# Mutational analysis of a minibinder against a Dialister Imm33 domain protein

The target is an immunity protein Imm33 domain-containing protein from Dialister: MRCGKYREGVILNESRMKMAVFMEDRKIQLTEWEGPDGCISTKRVAVEKMQVGFCYRTKPAGEWDSGWRFMAGDESHEYMDKPENSGIYKLITIVSIDPDVLPLLKAPCGSAFERDEKGIFHQVDDWHLE

The starting design is an 83-residue minibinder: QKLSFDEVEEKLREIYAEIKSSGGSSLSDDEMKAELKRRFRERQGIDDDDDYEFFNRSTLDEVIDFYYNFYVLGDRSYFRYRR

This is the structural model for those sequences.
């Protein structure tokens, strides 16, 4: 389902309409989300507003859990080992910080993605989780 | 008014510290979760078991399970990271 709100007559405020349609499209996709809307993210992303550099979808831990896990990708092992550096958030919170994750959200459990130096997410298959 | 997850976490952390300082170190994990729930409900004035709207499907039990298992016990199965 794509954003289809562009119609004849929107030329006068096209810049404002493009931004409003973009935000409304993201809201529409998430309002059609059937299932758990919680996820876990590092505070590098959720609080410090860094872009997502790596994310994966795992088996949900509970009824709240979409299975999604997000990190900026620059977190040290020491940072990750401190649980207080991560928390539960709504998917919309992470998407609002980094809209590039939105197309990934429908991927099945077991999927993982890494952002390259050009800012493009690529699916990764041989990633080891610890 | 419903609390955000961060506000619930902070309140649970305060309650956990109070339990530990009052001799709760002998409580089992299940007993600690039950005591966290009891004190949280008292402070928030919760009269029924309706969930907070942190997430569209969460319960207070699940929020306490996550808090205790992840933050207190350090259960990495919730959030693993690459080596």
């Amino acid at each position: 389902m794509r954003c289809g709100k562009y119609r004849e007559g929107v030329i006068l405020n096209e810049s404002r309409m493009k931004m409003a349609v973009f935000m409304e499209d993201r809201k529409i996709q998430l309002t059609e989300w059937e299932g758990p809307d919680g996820c876990i993210s590092t505070k590098r992303v959720a609080v410090e507003k860094m872009q997502v550099g790596f994310c994966y979808r795992t088996k949900p831990a509970g009824e709240w859990d979409s299975g999604w896990r997000f990190m900026a990708g620059d977190e040290s092992h020491e940072y990750m080992d401190k649980p207080e550096n991560s928390g539960i958030y709504k998917l919309i919170t992470i998407v609002s910080i980094d809209p590039d994750v939105l197309p990934l959200l429908k991927a099945p459990c077991g999927s993982a993605f890494e952002r390259d130096e050009k800012g493009i997410f690529h699916q990764v298959d041989d990633w080891h989780l610890e | 008014q419903k609390l955000s997850f961060d506000e619930v976490e902070e309140k649970l952390r305060e309650i956990y510290a109070e339990i530990k300082s009052s001799g709760g170190s002998s409580l089992s994990d299940d007993e600690m979760k039950a005591e966290l729930k009891r004190r949280f409900r008292e402070r928030q004035g919760i009269d029924d078991d309706d969930d907070y709207e942190f997430f569209n499907r969460s319960t207070l039990d699940e929020v306490i399970d996550f808090y205790y298992n992840f933050y207190v016990l350090g259960d990495r199965s919730y959030f693993r990271y690459r080596r």

The site includes strand residues of the target (I40, Y56, R69, M71, I88), its H77–E84 helical region and loops around W64 and E130. The binder meets it mainly through helix 3 and a C-terminal loop. All structures are computed, and each mutation's effect is inferred from prediction rather than measured. Each mutant is built on and compared with the template, the best binder so far.

## 1. R80→D

R80→D lowers predicted affinity. In the binder's terminal loop, arginine packs against target L129 and E130 while its backbone hydrogen-bonds to Y56. Aspartate loses these interactions, perhaps because target E130 repels it. The starting design remains the template.

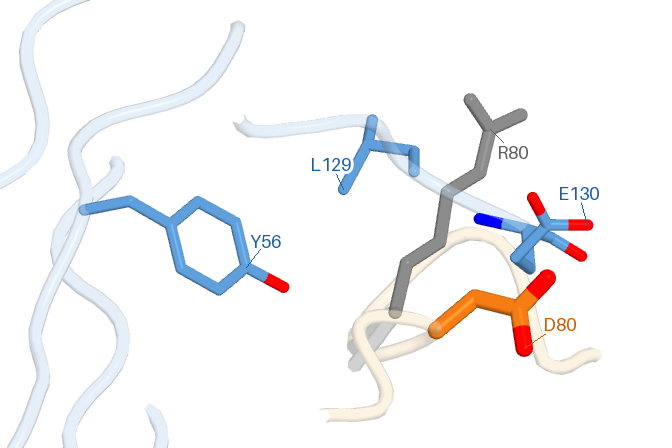
R80→D beside target Y56, L129 and E130, with the old side chain gray, the new one orange and target residues blue. In every panel, a dashed line is a polar contact in that particular model; the text goes by what most predictions agree on, which may be fewer bonds.

## 2. Q44→N

Predicted affinity is essentially unchanged by Q44→N. Neither amide makes lasting contact with the target from this helix 2 position, so shortening it plausibly matters little. The mutation is not retained.

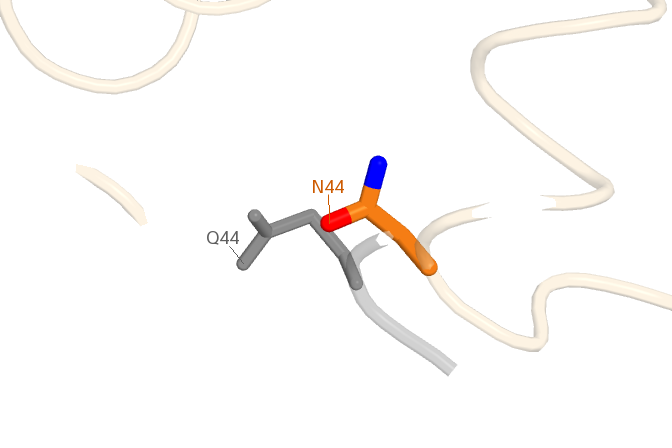
Q44→N, with no target residue near enough to draw.

## 3. F66→L + R82→Q

F66→L + R82→Q gives lower predicted affinity. In helix 3, leucine keeps contact with target W64 and I88 but loses I40. In the loop, glutamine exchanges arginine's salt bridge to target E114 and packing against F54 and W127 for contacts with H128 and E130. Either change could be responsible, and neither is kept.

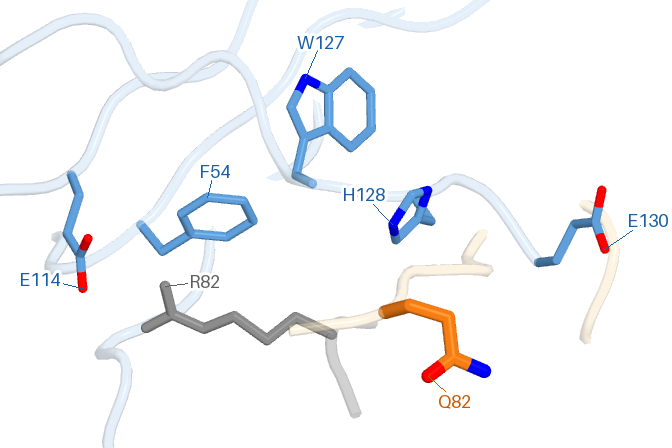
R82→Q with target F54, E114, W127, H128 and E130.

## 4. S58→K + T59→V

With S58→K + T59→V, predicted affinity is higher. Both helix 3 positions initially have little or no target contact, and the new residues only graze target E63. Nearby, binder F54 gains packing against target I88 and K90, while binder F55 loses G38, W64 and I88. Lysine may complement the acidic E63, but the contacts give no clear explanation. This mutant becomes the template.

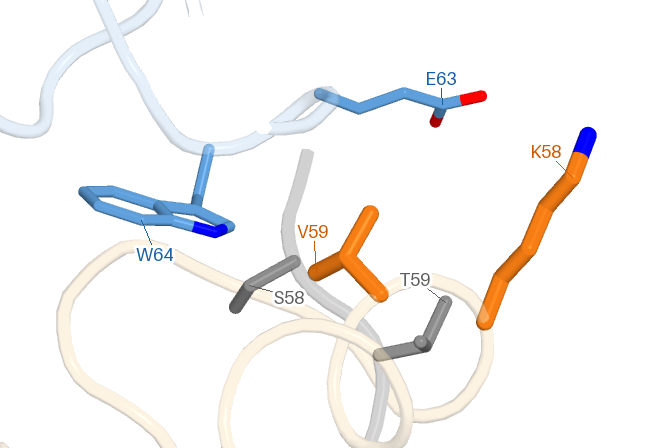
S58→K + T59→V near target E63 and W64.

## 5. F5→A

F5→A raises predicted affinity. Phenylalanine in helix 1 rests on target G87 and I88, whereas alanine meets W64 and I88. Binder S4 now hydrogen-bonds to target K90, and binder D6 forms a salt bridge with that lysine. Removing the ring appears to let the helix settle more favorably, although binder F54 loses its new packing. Alanine joins K58 and V59 in the template.

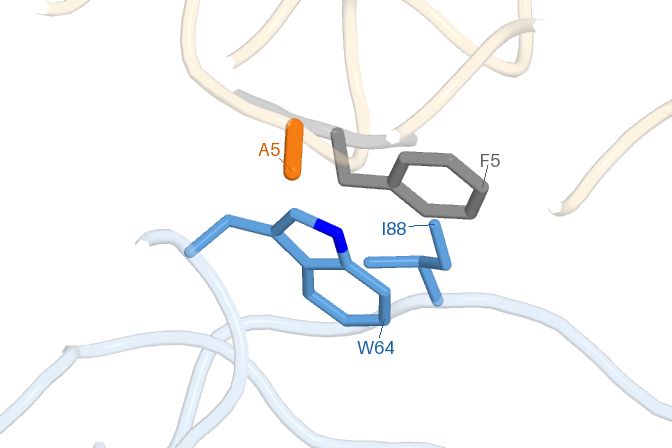
F5→A with target W64 and I88, the old binder superimposed on the new pose.

## 6. E7→D + Y81→G

Predicted affinity is far lower for E7→D + Y81→G. Binder E7 only brushes target K90, and aspartate makes no lasting contact. Binder Y81 packs against target M71, H77 and M80 and hydrogen-bonds to D81 and E130, nearly all of which glycine loses. The missing ring is the likelier cause, though it is not tested alone.

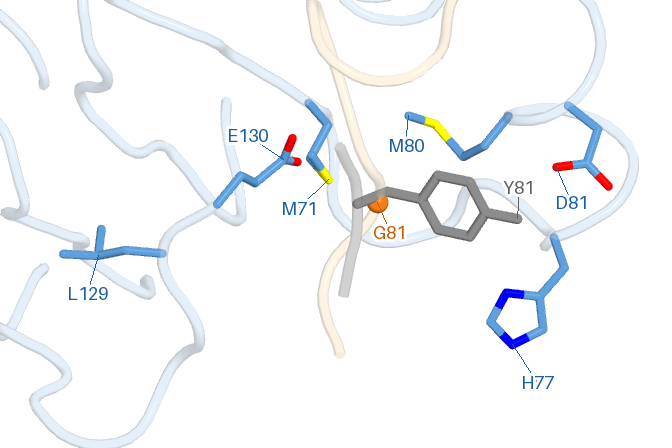
Y81→G with target M71, H77, M80, D81, L129 and E130.

## 7. F66→A + F79→T

F66→A + F79→T lowers predicted affinity sharply. Binder F66 covers target I40 and I88, while alanine touches W64 instead. Binder F79 nestles among target I40, S41, T42, Y56, R69, M71, M80 and S86, a pocket that small, polar threonine hardly reaches. The binder shifts, consistent with a combined loss of hydrophobic anchoring.

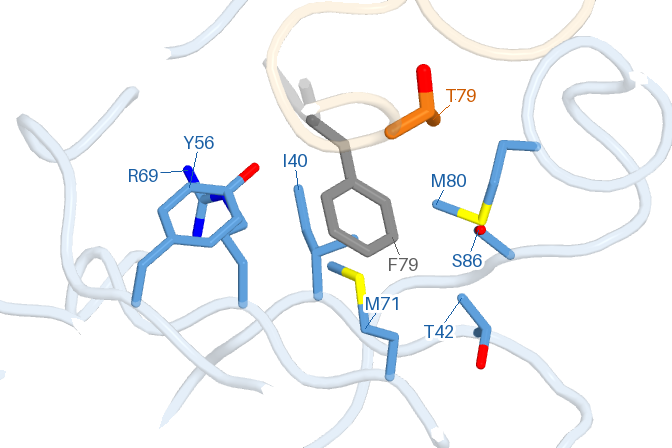
F79→T with target I40, T42, Y56, R69, M71, M80 and S86.

## 8. V59→I + Y78→E

For V59→I + Y78→E, predicted affinity is much lower. Isoleucine packs against target W64, as valine does in the template. Glutamate preserves tyrosine's contact with target A61 and backbone hydrogen bond to R69, and adds a salt bridge to R69. However, it also approaches the like-charged target D65, and the bridge may not repay this repulsion and the loss of tyrosine.

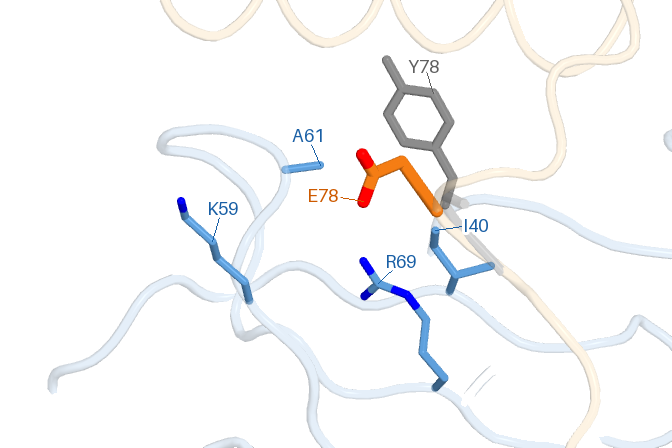
Y78→E with target I40, K59, A61 and R69.

## 9. R80→P

R80→P leaves predicted affinity about the same. Unlike aspartate, proline preserves the backbone hydrogen bond to target Y56 and the packing against L129, and its ring also rests on Y56. These contacts seem to matter more than a positive charge. The template keeps arginine.

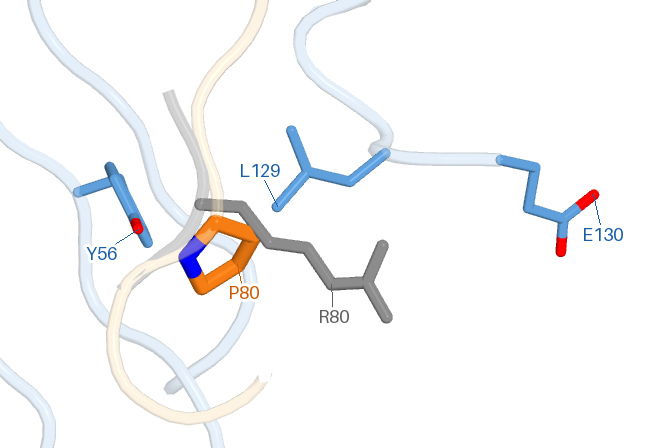
R80→P beside target Y56, L129 and E130.

## 10. Y78→F

Y78→F gives far lower predicted affinity. The backbone hydrogen bond to target R69 survives, but the ring trades A61 for I40, and the binder shifts, disturbing helix 1's contacts. The tyrosine hydroxyl has no evident bonding partner on the target, so the size of the effect is unexplained.

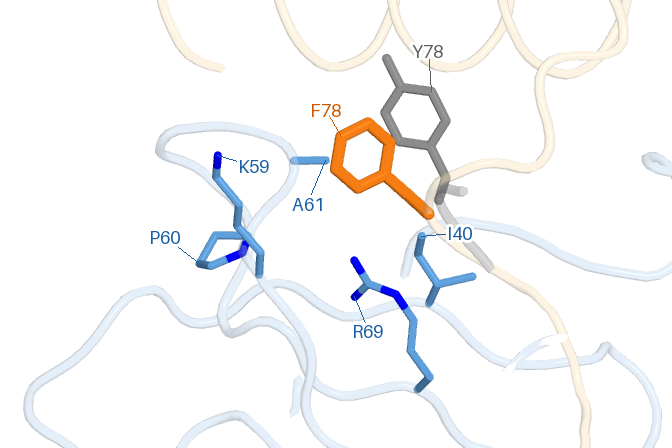
Y78→F with target I40, K59, P60, A61 and R69.

## 11. E9→M

Predicted affinity is lower with E9→M. In helix 1, glutamate packs against target G87 and I88 and accepts a hydrogen bond from the I88 backbone. Methionine retains only the I88 packing, and binder S4 loses its bond to target K90. The carboxylate may help hold the helix in place.

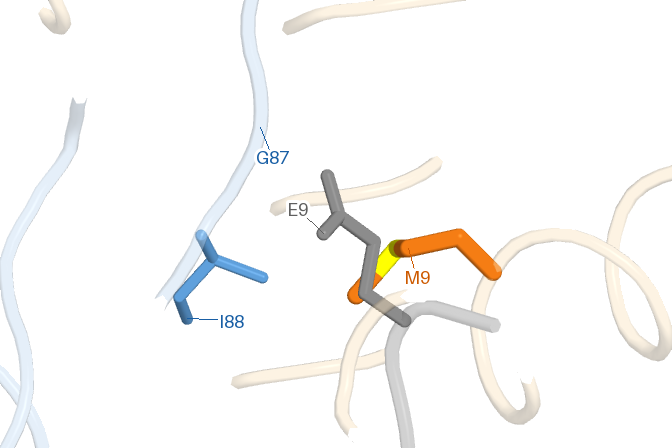
E9→M beside target G87 and I88.

## 12. A5→E + E9→Q

A5→E + E9→Q also lowers predicted affinity. Glutamate at binder position 5 leaves target W64 and I88 for Y89, K90 and T93, while glutamine loses the hydrogen bond to the I88 backbone. The salt bridge from binder D6 to target K90 disappears too. Helix 1 seems less well seated, though the mutations cannot be separated.

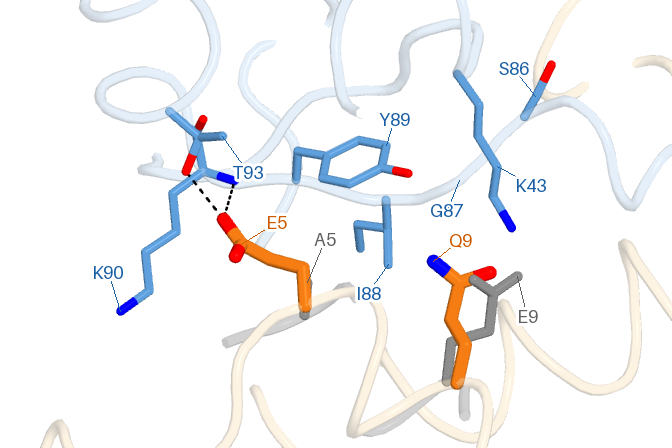
A5→E + E9→Q with target K43, S86–K90 and T93, the old binder superimposed on the new pose.

## 13. E62→V + F79→L

With E62→V + F79→L, predicted affinity is far lower. The complex cannot be modelled reliably, so the new contacts are unknown. Valine cannot reproduce binder E62's hydrogen bond to the target E63 backbone, and leucine may underfill the pocket occupied by binder F79.

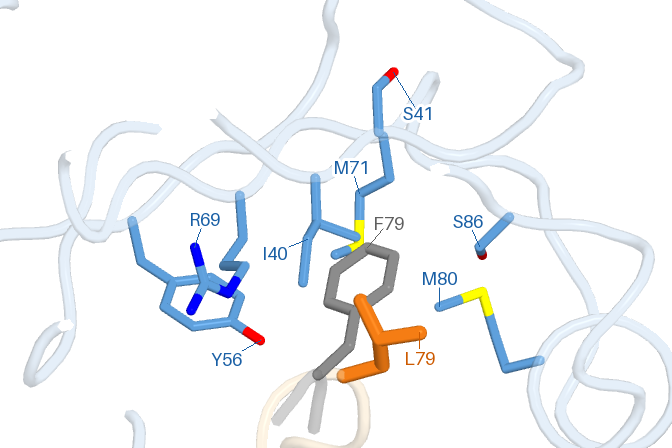
F79→L with target I40, S41, Y56, R69, M71, M80 and S86.

## 14. Y81→E + R82→M

Y81→E + R82→M lowers predicted affinity substantially. Glutamate keeps contact with target H77 but loses M71 and M80, and sets a negative charge beside target D81. Methionine packs against target F54, M71 and W127 but forfeits arginine's salt bridge to E114. Both changes plausibly suit this partly acidic surface less well.

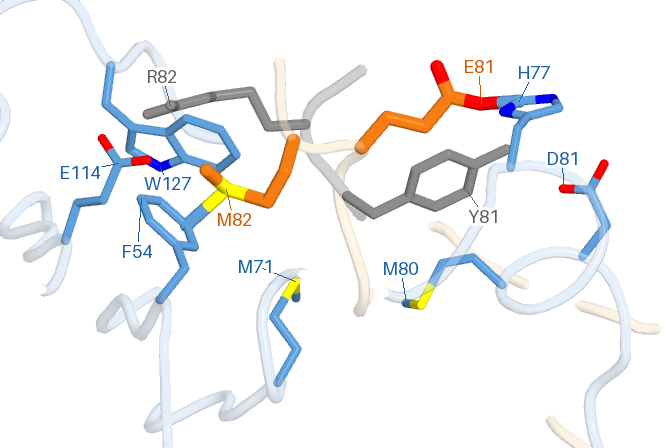
Y81→E + R82→M with target F54, M71, H77, M80, D81, E114 and W127.

## 15. R76→L

Predicted affinity is much lower after R76→L. From the binder's loop, arginine donates a hydrogen bond to the target M80 backbone. Leucine packs against target D81 and P83 but has no side-chain donor, suggesting that nonpolar contact cannot replace this bond.

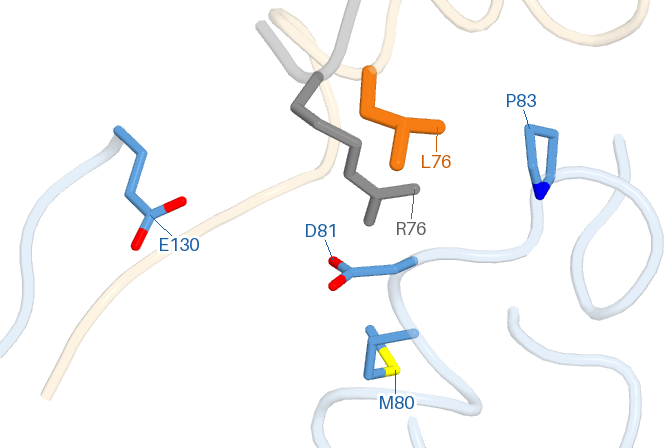
R76→L with target M80, D81, P83 and E130.

## 16. E9→K + Y71→A

E9→K + Y71→A yields far lower predicted affinity. Lysine abandons target G87 and I88 and hydrogen-bonds to the P83 backbone. In helix 3, alanine still touches target P83 but loses tyrosine's packing against E84 and its bond to the S86 backbone. Both losses may contribute, and the template stands.

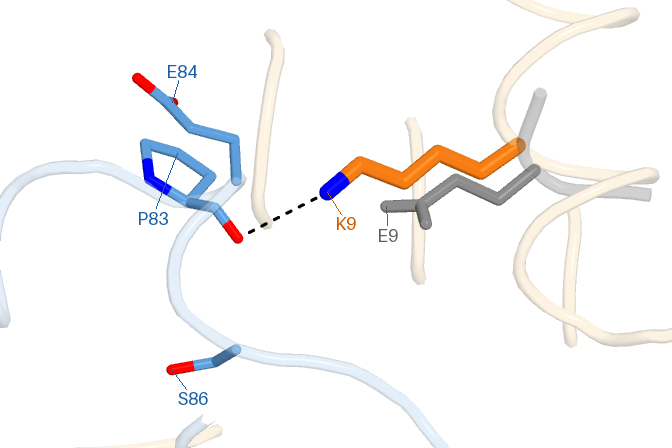
E9→K with target P83, E84 and S86, the old binder superimposed on the new pose.

## What the target favors

The best design is mutant 5, carrying F5→A + S58→K + T59→V: QKLSADEVEEKLREIYAEIKSSGGSSLSDDEMKAELKRRFRERQGIDDDDDYEFFNRKVLDEVIDFYYNFYVLGDRSYFRYRR

Its predicted affinity is far higher than that of the starting design, and its interface is modelled with confidence.

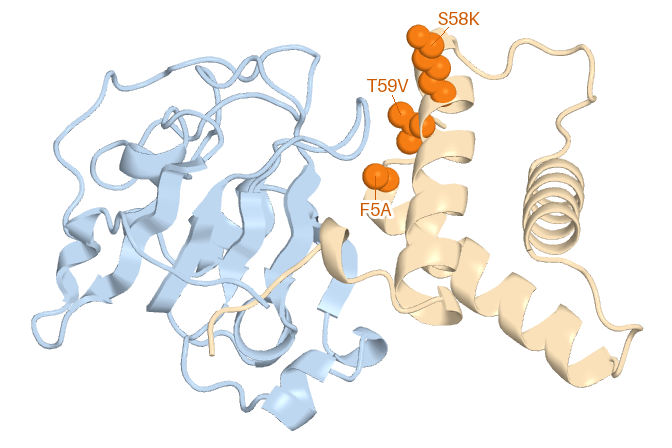
The final complex, with the target pale blue, the binder pale orange and the mutated side chains as orange spheres.

The predictions favor aromatic binder residues across the core: F79 in the pocket around target Y56, M71 and M80, Y81 against H77 and M80, F66 over I40 and I88, and Y71 beside P83. This evidence comes from double mutants, whereas single mutations support tyrosine at binder position 78 and a hydrogen-bond donor such as arginine at 76. Binder R82 appears useful opposite target E114, and position 80 tolerates proline, which preserves its backbone bond.

Toward target W64 and I88, the predictions favor a small side chain at binder position 5, with D6 pairing with target K90 and E9 bonding to the I88 backbone. Binder K58 and V59 are favored together, and in the final model they pair with target E63 and pack against W64, respectively. Changes to avoid include shrinking the aromatic anchors, replacing backbone-bonding side chains with nonpolar ones, and placing acidic residues near target D65, D81 or E130.